An exposed helix with acidic and aliphatic side chains, lying beside a loop that offers an arginine, a proline and bare backbone, poses a mixed chemical problem. A binder has to cover the greasy patches while compensating the polar groups for the water they lose. That was the task on the probable chemoreceptor glutamine deamidase CheD from Pararhodospirillum, and the binder was a nanobody. All structures and outcomes here came from computation, and no affinity was measured.

The target, possibly one domain of the protein: MIPMTNDPTISRRRVVDPRTGSTLIRLQRSEHHVSRVLSEVLSCEIAACVALCVHDGQRSLGGMMSVLLPARSQDAMVSAACERYGVHVLERLFIDLERAGGRRTRLEARLYGGAERDPADLSAGPRTVALIERVLEEWGIVISEQDTGGLNVRRVQFSPVTGRARVSVLDEVRADQILLQEVRRAPVLMHGPSGTIEVYE

The starting nanobody, numbered sequentially rather than by an antibody scheme: QVQLQESGGGLVQPGGSLRLSCAASGTIISSNNMGWYRQAPGKERELVASITKGGFLIYAESVEGRFTISRDNVKNTLYLQMNSLKPEDTAMYYCRDVYGPSWGQGTQVTVSS

Here is the predicted structure of the unmutated complex.
């Protein structure tokens, strides 16, 4: 199989909804996508992961990301590396947003997920929500809607062009599958050449 | 009311095997998300393996391929089969309803030559 691309748009799962003609682009843990295409809908199914949706209403564009911090550690170096990882995932979304013509000063954010469902660390979802809230506050980005925490496993569908979102709660059979996928995509901690701890996808 | 009792720990040589059991009362193992956790002296408690209510299996990377979580609905018992044991597997092992407040008392596993 010759890989035909390192194009980020081709690495996403795309499905056309036959009812509406919309293209559904599915995101998983640590993935993001920016779109200016009216017919594109970004989707993720998240248990402990947190979905961040952002919209620039003046430019009619937006993006979505999904992220979950690793399990909590009492080791301060590990804890710091995990926060740098979370900030890095956020920064990747915003870099692509700016490349598409968006501006941080015009963004409105929506935040979903972060359930207490990670069996390795039930606080991981809530801690990820808290990190994103802190970063958005520091960047001056308003959160206009938030549905986070608890035990719900959610499907989020977001229109980047219109800024509209739909959130559905999933049944426990689907929730189990989503939890397994989140666990399988956990980032890796490694010691760097200088003795620093780094988080890798 | 919910009681979880671990057993099956012991001293074993590297490369050996043990099977841990967790007998439950006041709850039904197959109706809950159940897990095995471990804590070595001076270290944080960590997930080893869990089984969801729907039967999906989750393993820590450090034990995948060597450990198997399972349950017996007739005996209302959770199991952890541990093969190819290593010194770093030495810890107190606990069973738990993942989302519940209850922990068992733990069973010690020591892997030493």
């Amino acid at each position: 199989m010759i890989p035909m691309t390192n194009d980020p748009t081709i690495s996403r799962r795309r499905v056309v909804d036959p009812r509406t003609g919309s293209t559904l682009i599915r995101l998983q843990r640590s993935e993001h996508h920016v779109s200016r295409v009216l017919s594109e809908v970004l989707s993720c199914e998240i248990a402990a992961c947190v979905a961040l949706c952002v919209h620039d209403g003046q430019r009619s564009l937006g993006g979505m990301m999904s992220v979950l911090l690793p399990a909590r550690s009492q080791d301060a170096m590990v804890s710091a590396a995990c926060e740098r990882y979370g900030v890095h995932v956020l920064e990747r979304l915003f870099i692509d947003l700016e490349r598409a013509g968006g501006r941080r000063t015009r963004l409105e954010a929506r935040l979903y997920g972060g359930a207490e469902r990670d069996p390795a660390d039930l606080s991981a979802g809530p801690r990820t929500v808290a990190l994103i809230e802190r970063v958005l506050e520091e960047w001056g980005i308003v959160i206009s809607e938030q549905d986070t925490g608890g035990l719900n496993v959610r499907r989020v569908q977001f229109s980047p062009v219109t800024g509209r979102a739909r959130v559905s709660v999933l049944d426990e059979v689907r929730a189990d599958q989503i939890l397994l996928q989140e666990v399988r995509r956990a980032p890796v901690l490694m010691h760097g050449p200088s003795g620093t701890i780094e988080v890798y996808e | 009311q919910v009681q979880l009792q671990e057993s099956g720990g012991g001293l074993v040589q590297p490369g050996g095997s043990l099977r841990l059991s967790c007998a439950a009362s006041g709850t039904i193992i197959s109706s809950n998300n159940m897990g095995w956790y471990r804590q070595a002296p001076g270290k944080e408690r960590e997930l080893v393996a869990s089984i969801t209510k729907g039967g999906f299996l989750i393993y820590a990377e450090s034990v995948e391929g060597r450990f198997t979580i399972s349950r017996d609905n007739v005996k209302n018992t959770l199991y952890l089969q541990m093969n190819s044991l290593k010194p770093e597997d030495t810890a107190m092992y606990y069973c738990r309803d993942v989302y519940g407040p209850s922990w068992g008392q733990g069973t010690q596993v020591t892997v030493s030559s």

In the starting model, the binder's CDR2 lay along the target helix from Asp176 to Val183. CDR3 and framework residues Tyr37 and Leu47 met the target loop from Arg117 to Leu122, while framework Glu44 reached the target's Ser73 and Gln74. Each design was made from, and compared with, the best sequence so far, called the parent sequence.

Phe56→Val + Tyr99→Arg underperformed badly in silico, and the variant could not be placed reliably on the target. In the parent, Phe56 of CDR2 rested against the target's Asp176, Gln177 and Leu180. Tyr99 of CDR3 hydrogen-bonded to the target's Arg117, including its backbone, and lay against that residue and Leu122. Both rings were removed together, so neither could be blamed alone.

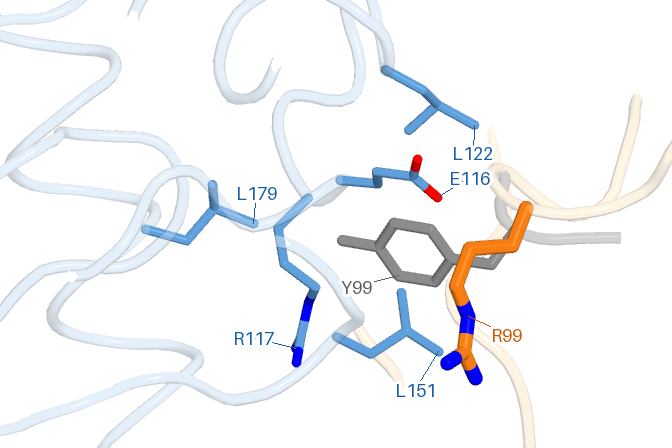
Tyr99→Arg overlaid on the parent pose, with the old side chain gray, the new one orange and the target's Arg117, Leu122 and neighbors blue. The close-ups each come from a single predicted structure, whose polar contacts are dashed; only those that persist from model to model count as bonds in the text.

Thr52→Ser + Tyr99→Ile was expected to reduce affinity sharply, again with no dependable binding mode. Thr52 in CDR2 had both touched and hydrogen-bonded to the target's Asp176. Serine kept the hydroxyl but lacked the methyl, while isoleucine had no side-chain group to replace the tyrosine hydroxyl. Either loss might have mattered.

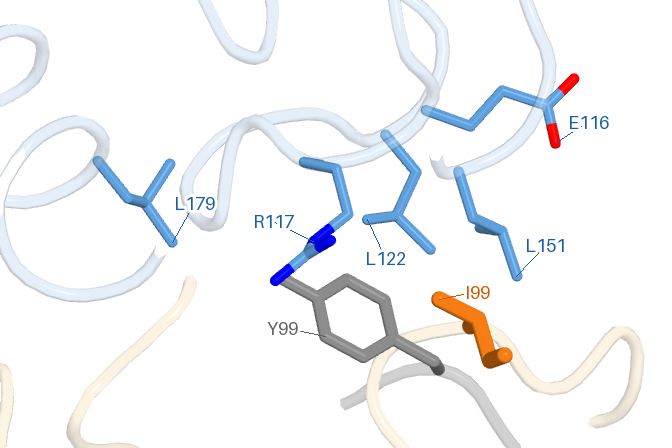
Tyr99→Ile near the target's Glu116, Arg117 and Leu122.

Phe56→Leu + Tyr99→Arg was predicted to be very harmful. Leucine preserved more of the bulk of Phe56 than valine had, yet no convincing complex emerged. Both designs carried Arg99, which would have brought a positive charge toward the target's Arg117, so they said little about position 56 itself. The starting sequence remained the parent.

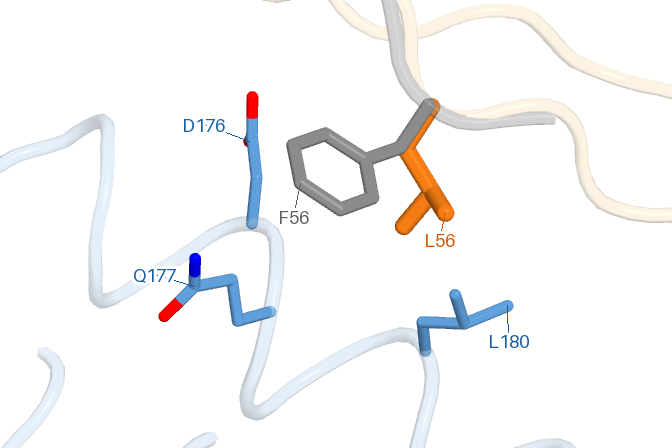
Phe56→Leu superimposed on the parent pose beside the target's Asp176, Gln177 and Leu180.

Tyr99→Val, made alone, underperformed by a wide margin in silico and left the binder's placement uncertain. This isolated the tyrosine. A short, branched side chain probably could neither span the target's Arg117 and Leu122 nor provide polar contact there. The arginine and isoleucine designs were consistent with a need for a ring bearing a hydroxyl, although the two features were not separated.

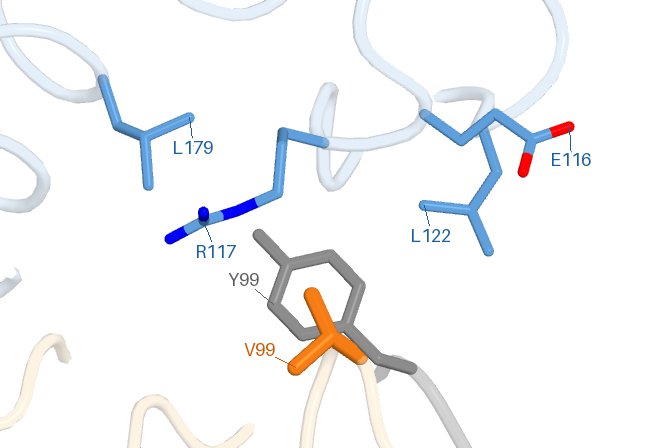
Tyr99→Val with the target's Arg117, Leu122 and surrounding residues.

Thr52→Ser on its own was also predicted to do serious harm. Removing a single methyl group was enough to leave the complex without a well-defined arrangement. Since serine can still donate a hydrogen bond, I inferred that the threonine's branch either helped aim the hydroxyl at the target's Asp176 or supplied close contact of its own.

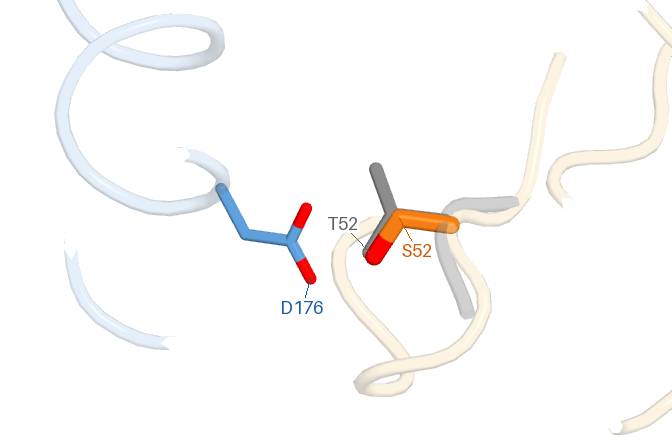
Thr52→Ser mapped onto the parent pose next to the target's Asp176.

For Ile58→Ala, a large drop in affinity was expected, and no orientation was modelled with confidence. Ile58 in CDR2 had nestled against the target's Leu179 and Val183, on the hydrophobic face of the helix. Alanine was presumably too short to reach them, giving up the benefit of burying nonpolar surface.

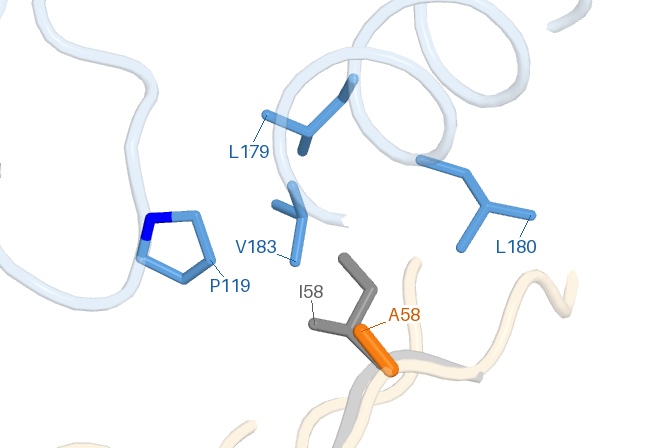
Ile58→Ala laid over the parent pose among the target's Pro119, Leu179, Leu180 and Val183.

Ser50→Arg fell far below the parent in silico, with no trustworthy model of the complex. Ser50 in CDR2 had only grazed the target's Pro119, but a light contact need not mean spare room. A long, charged side chain may have been hard to accommodate against a proline ring, which offers it no polar partner.

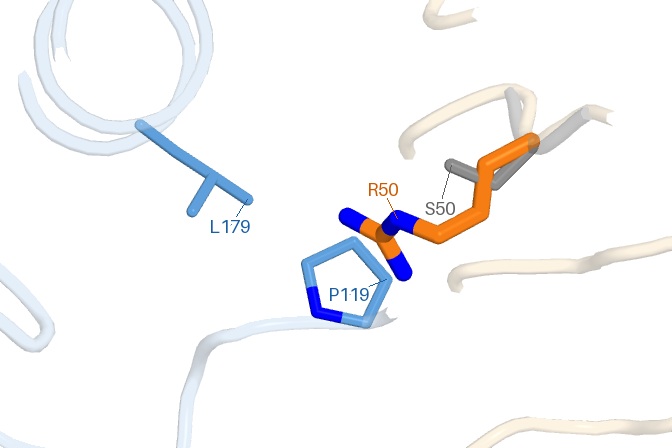
Ser50→Arg shown on the parent pose with the target's Pro119 and Leu179.

Ser50→Asp + Phe56→Leu was predicted to be strongly harmful, and this variant had no settled position either. Aspartate would have put a charge beside the target's Pro119, while leucine removed the flat ring that covered Asp176, Gln177 and Leu180. The result fitted the idea that position 50 disfavors charge, but the second replacement prevented a firm conclusion.

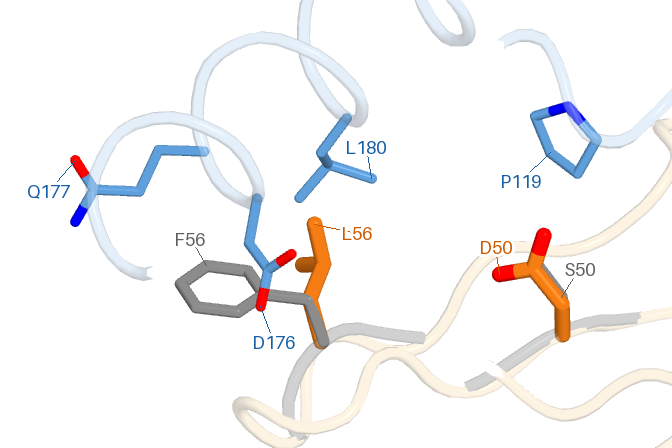
Ser50→Asp + Phe56→Leu overlaid on the parent pose near the target's Pro119, Asp176, Gln177 and Leu180.

Gly55→Asp was expected to cut affinity severely. This CDR2 glycine had made only a glancing contact with the target's Asp176, and the variant gave no reliable complex, so the contacts explained little. The loop may have needed a backbone conformation that glycine adopts easily, or the added carboxylate may have been unwelcome near an acidic helix.

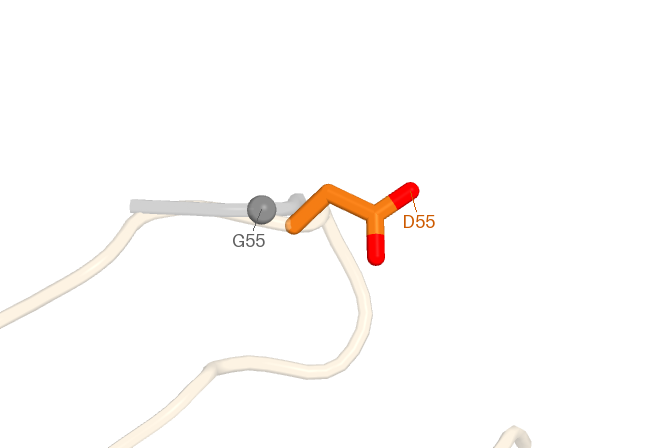
Gly55→Asp, with no target residue close enough to be drawn.

Gly54→Asn outperformed the parent in silico. Gly54 in CDR2 had hydrogen-bonded to the target's Asp176 through its backbone, and Asn54 also bonded to that aspartate, now with a side chain available for the purpose. A neutral amide can donate to a carboxylate without adding charge, which plausibly accounted for the gain. This design became the parent sequence.

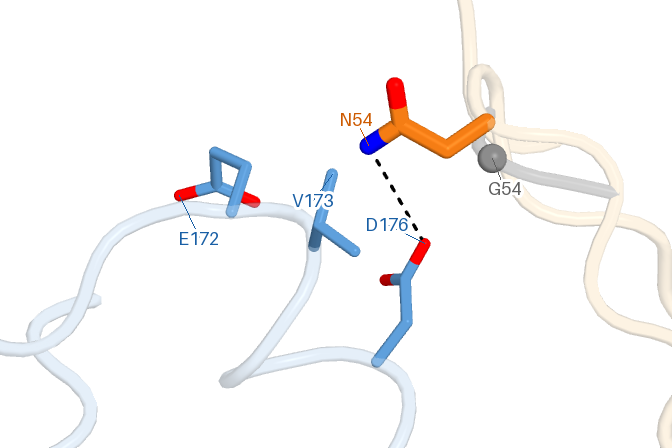
Gly54→Asn beside the target's Glu172, Val173 and Asp176.

Asn54→Asp was predicted to be highly harmful, and the binder no longer had a credible placement. The comparison was informative because the two side chains are nearly the same shape. Exchanging the amide for a carboxylate removed a donor for the target's Asp176 and introduced a negative charge near both Asp176 and Glu172, so electrostatics was the likely cause.

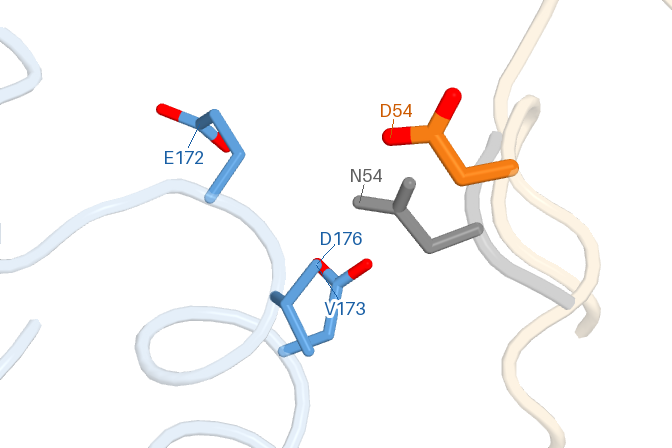
Asn54→Asp with the target's Glu172, Val173 and Asp176.

Ile58→Asp greatly underperformed the Asn54 parent in silico, yielding no clear binding geometry. The target's Leu179 and Val183, which the isoleucine had covered, could offer a carboxylate nothing in exchange for its lost water. Together with the alanine result, this suggested that the position needed a substantial nonpolar side chain.

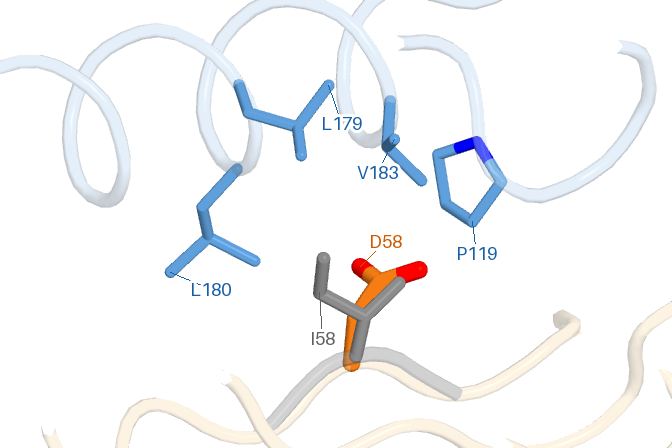
Ile58→Asp superimposed on the parent pose near the target's Pro119, Leu179, Leu180 and Val183.

With Asn54→Arg + Pro101→Gly, affinity was expected to fall steeply, and the modelled arrangement was unreliable. Asn54 had hydrogen-bonded to the target's Asp176, whereas Pro101 in CDR3 had no consistent contact with the target. Arginine suited the acidic helix in charge but may have been too long, and glycine may have loosened CDR3. The two effects could not be separated.

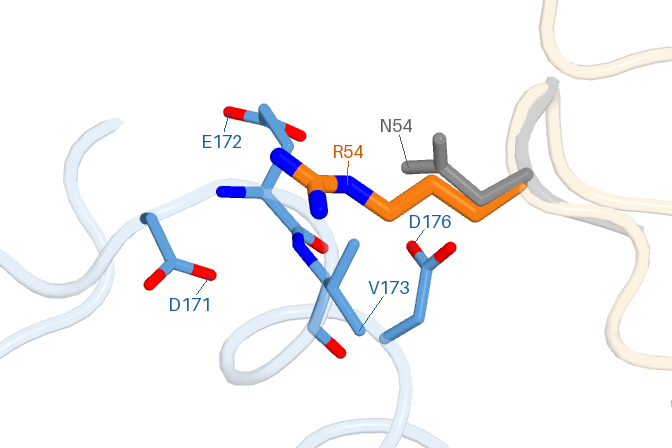
Asn54→Arg laid over the parent pose alongside the target's Asp171, Glu172, Val173 and Asp176.

Ile58→Tyr was predicted to be markedly harmful. Here the model did show what had changed: the tyrosine still touched the target's Val183 but leaned on Leu180 instead of Leu179, and the binder's Leu47 lost contact with the target's Ala120. The larger ring may have displaced the binder from the loop. With alanine and aspartate also disfavored, the position seemed to select for fit as well as hydrophobicity.

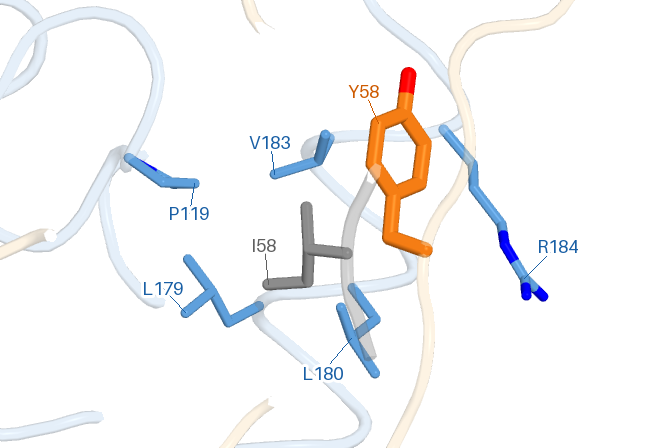
Ile58→Tyr among the target's Pro119, Leu179, Leu180, Val183 and Arg184.

Phe56→His performed much worse than the parent in silico. In this parent, the phenyl ring lay over the target's Asp176 and Gln177. Histidine gave up that packing, hydrogen-bonded to Asp176 and touched Leu180. The new bond evidently did not compensate, suggesting that broad nonpolar coverage mattered more here than another donor. The earlier valine and leucine designs agreed with this, though each had carried a second replacement.

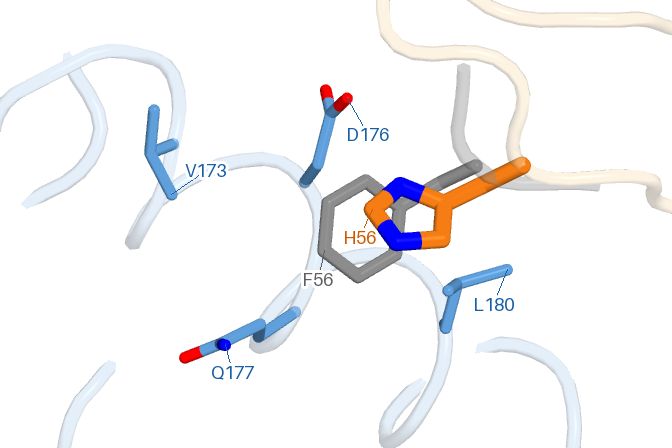
Phe56→His against the target's Val173, Asp176, Gln177 and Leu180.

Lys53→Arg + Asn54→Thr was expected to enhance affinity and was carried forward. Lys53 in CDR2 had scarcely reached the target's Glu172, whereas Arg53 lay against it and formed a salt bridge. Thr54 kept a hydrogen bond to Asp176 and added packing with the target's Glu172 and Val173, as might suit a side chain with both a hydroxyl and a methyl. Elsewhere, the binder's Ser50 and Ile58 closed onto the target's Pro119, while its Glu44 lost contact with Ser73 and a hydrogen bond to the Gln74 backbone. Both replacements looked chemically favorable, but neither was tested alone.

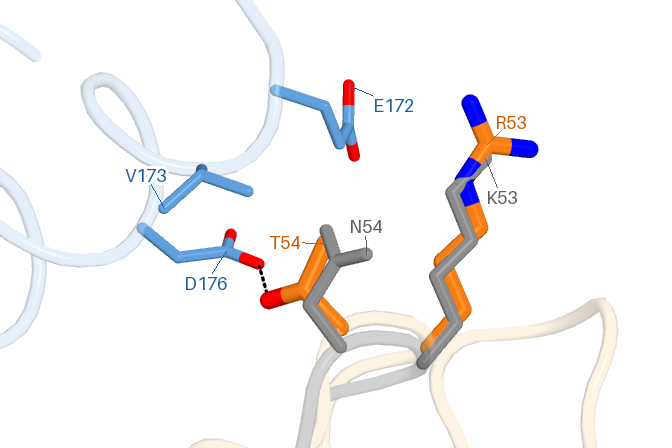
Lys53→Arg + Asn54→Thr facing the target's Glu172, Val173 and Asp176.

That design was the best overall. It differed from the start by Lys53→Arg + Gly54→Thr, having passed through Asn54, and it far outperformed the starting nanobody in silico, although its interface was predicted with only moderate confidence.

The final sequence: QVQLQESGGGLVQPGGSLRLSCAASGTIISSNNMGWYRQAPGKERELVASITRTGFLIYAESVEGRFTISRDNVKNTLYLQMNSLKPEDTAMYYCRDVYGPSWGQGTQVTVSS

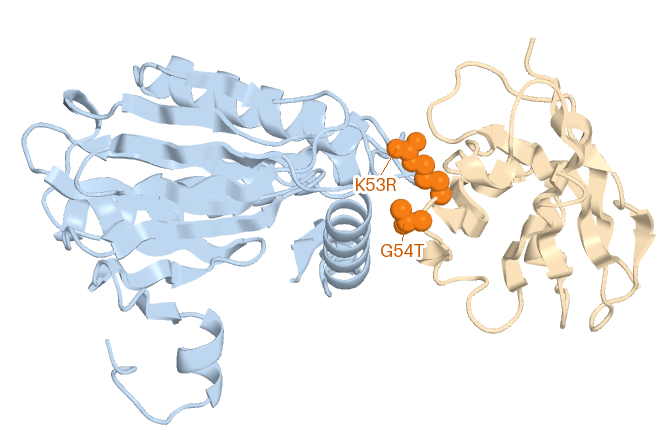
The whole final complex, with the target pale blue, the binder pale orange and the side chains that differ from the start as orange spheres.

Along the target helix, the predictions favored a binder that matched the change from acidic to hydrophobic surface. At the acidic end, that meant Arg53 paired with the target's Glu172, threonine at 52, and a compact neutral donor such as threonine or asparagine at 54, with positions 52 and 54 both bonding to Asp176. Glycine was preferred at 55. Further along, they favored the nonpolar ring of Phe56 over the target's Val173, Asp176 and Gln177, and the branched aliphatic Ile58 between its Leu179 and Pro119.

At the target loop, they favored the small, uncharged Ser50 beside Pro119, and Tyr99 bonding to the Arg117 backbone while covering Arg117, Leu122 and Leu151. The binder's Tyr37, Leu47 and Val98 also surrounded Pro119, and its Glu44 met Gln74, but these were never varied. The predictions argued against aspartate at 54, 55 or 58, arginine at 50, a much smaller or bulkier residue at 58, and the loss of Phe56, Tyr99 or even the methyl of Thr52.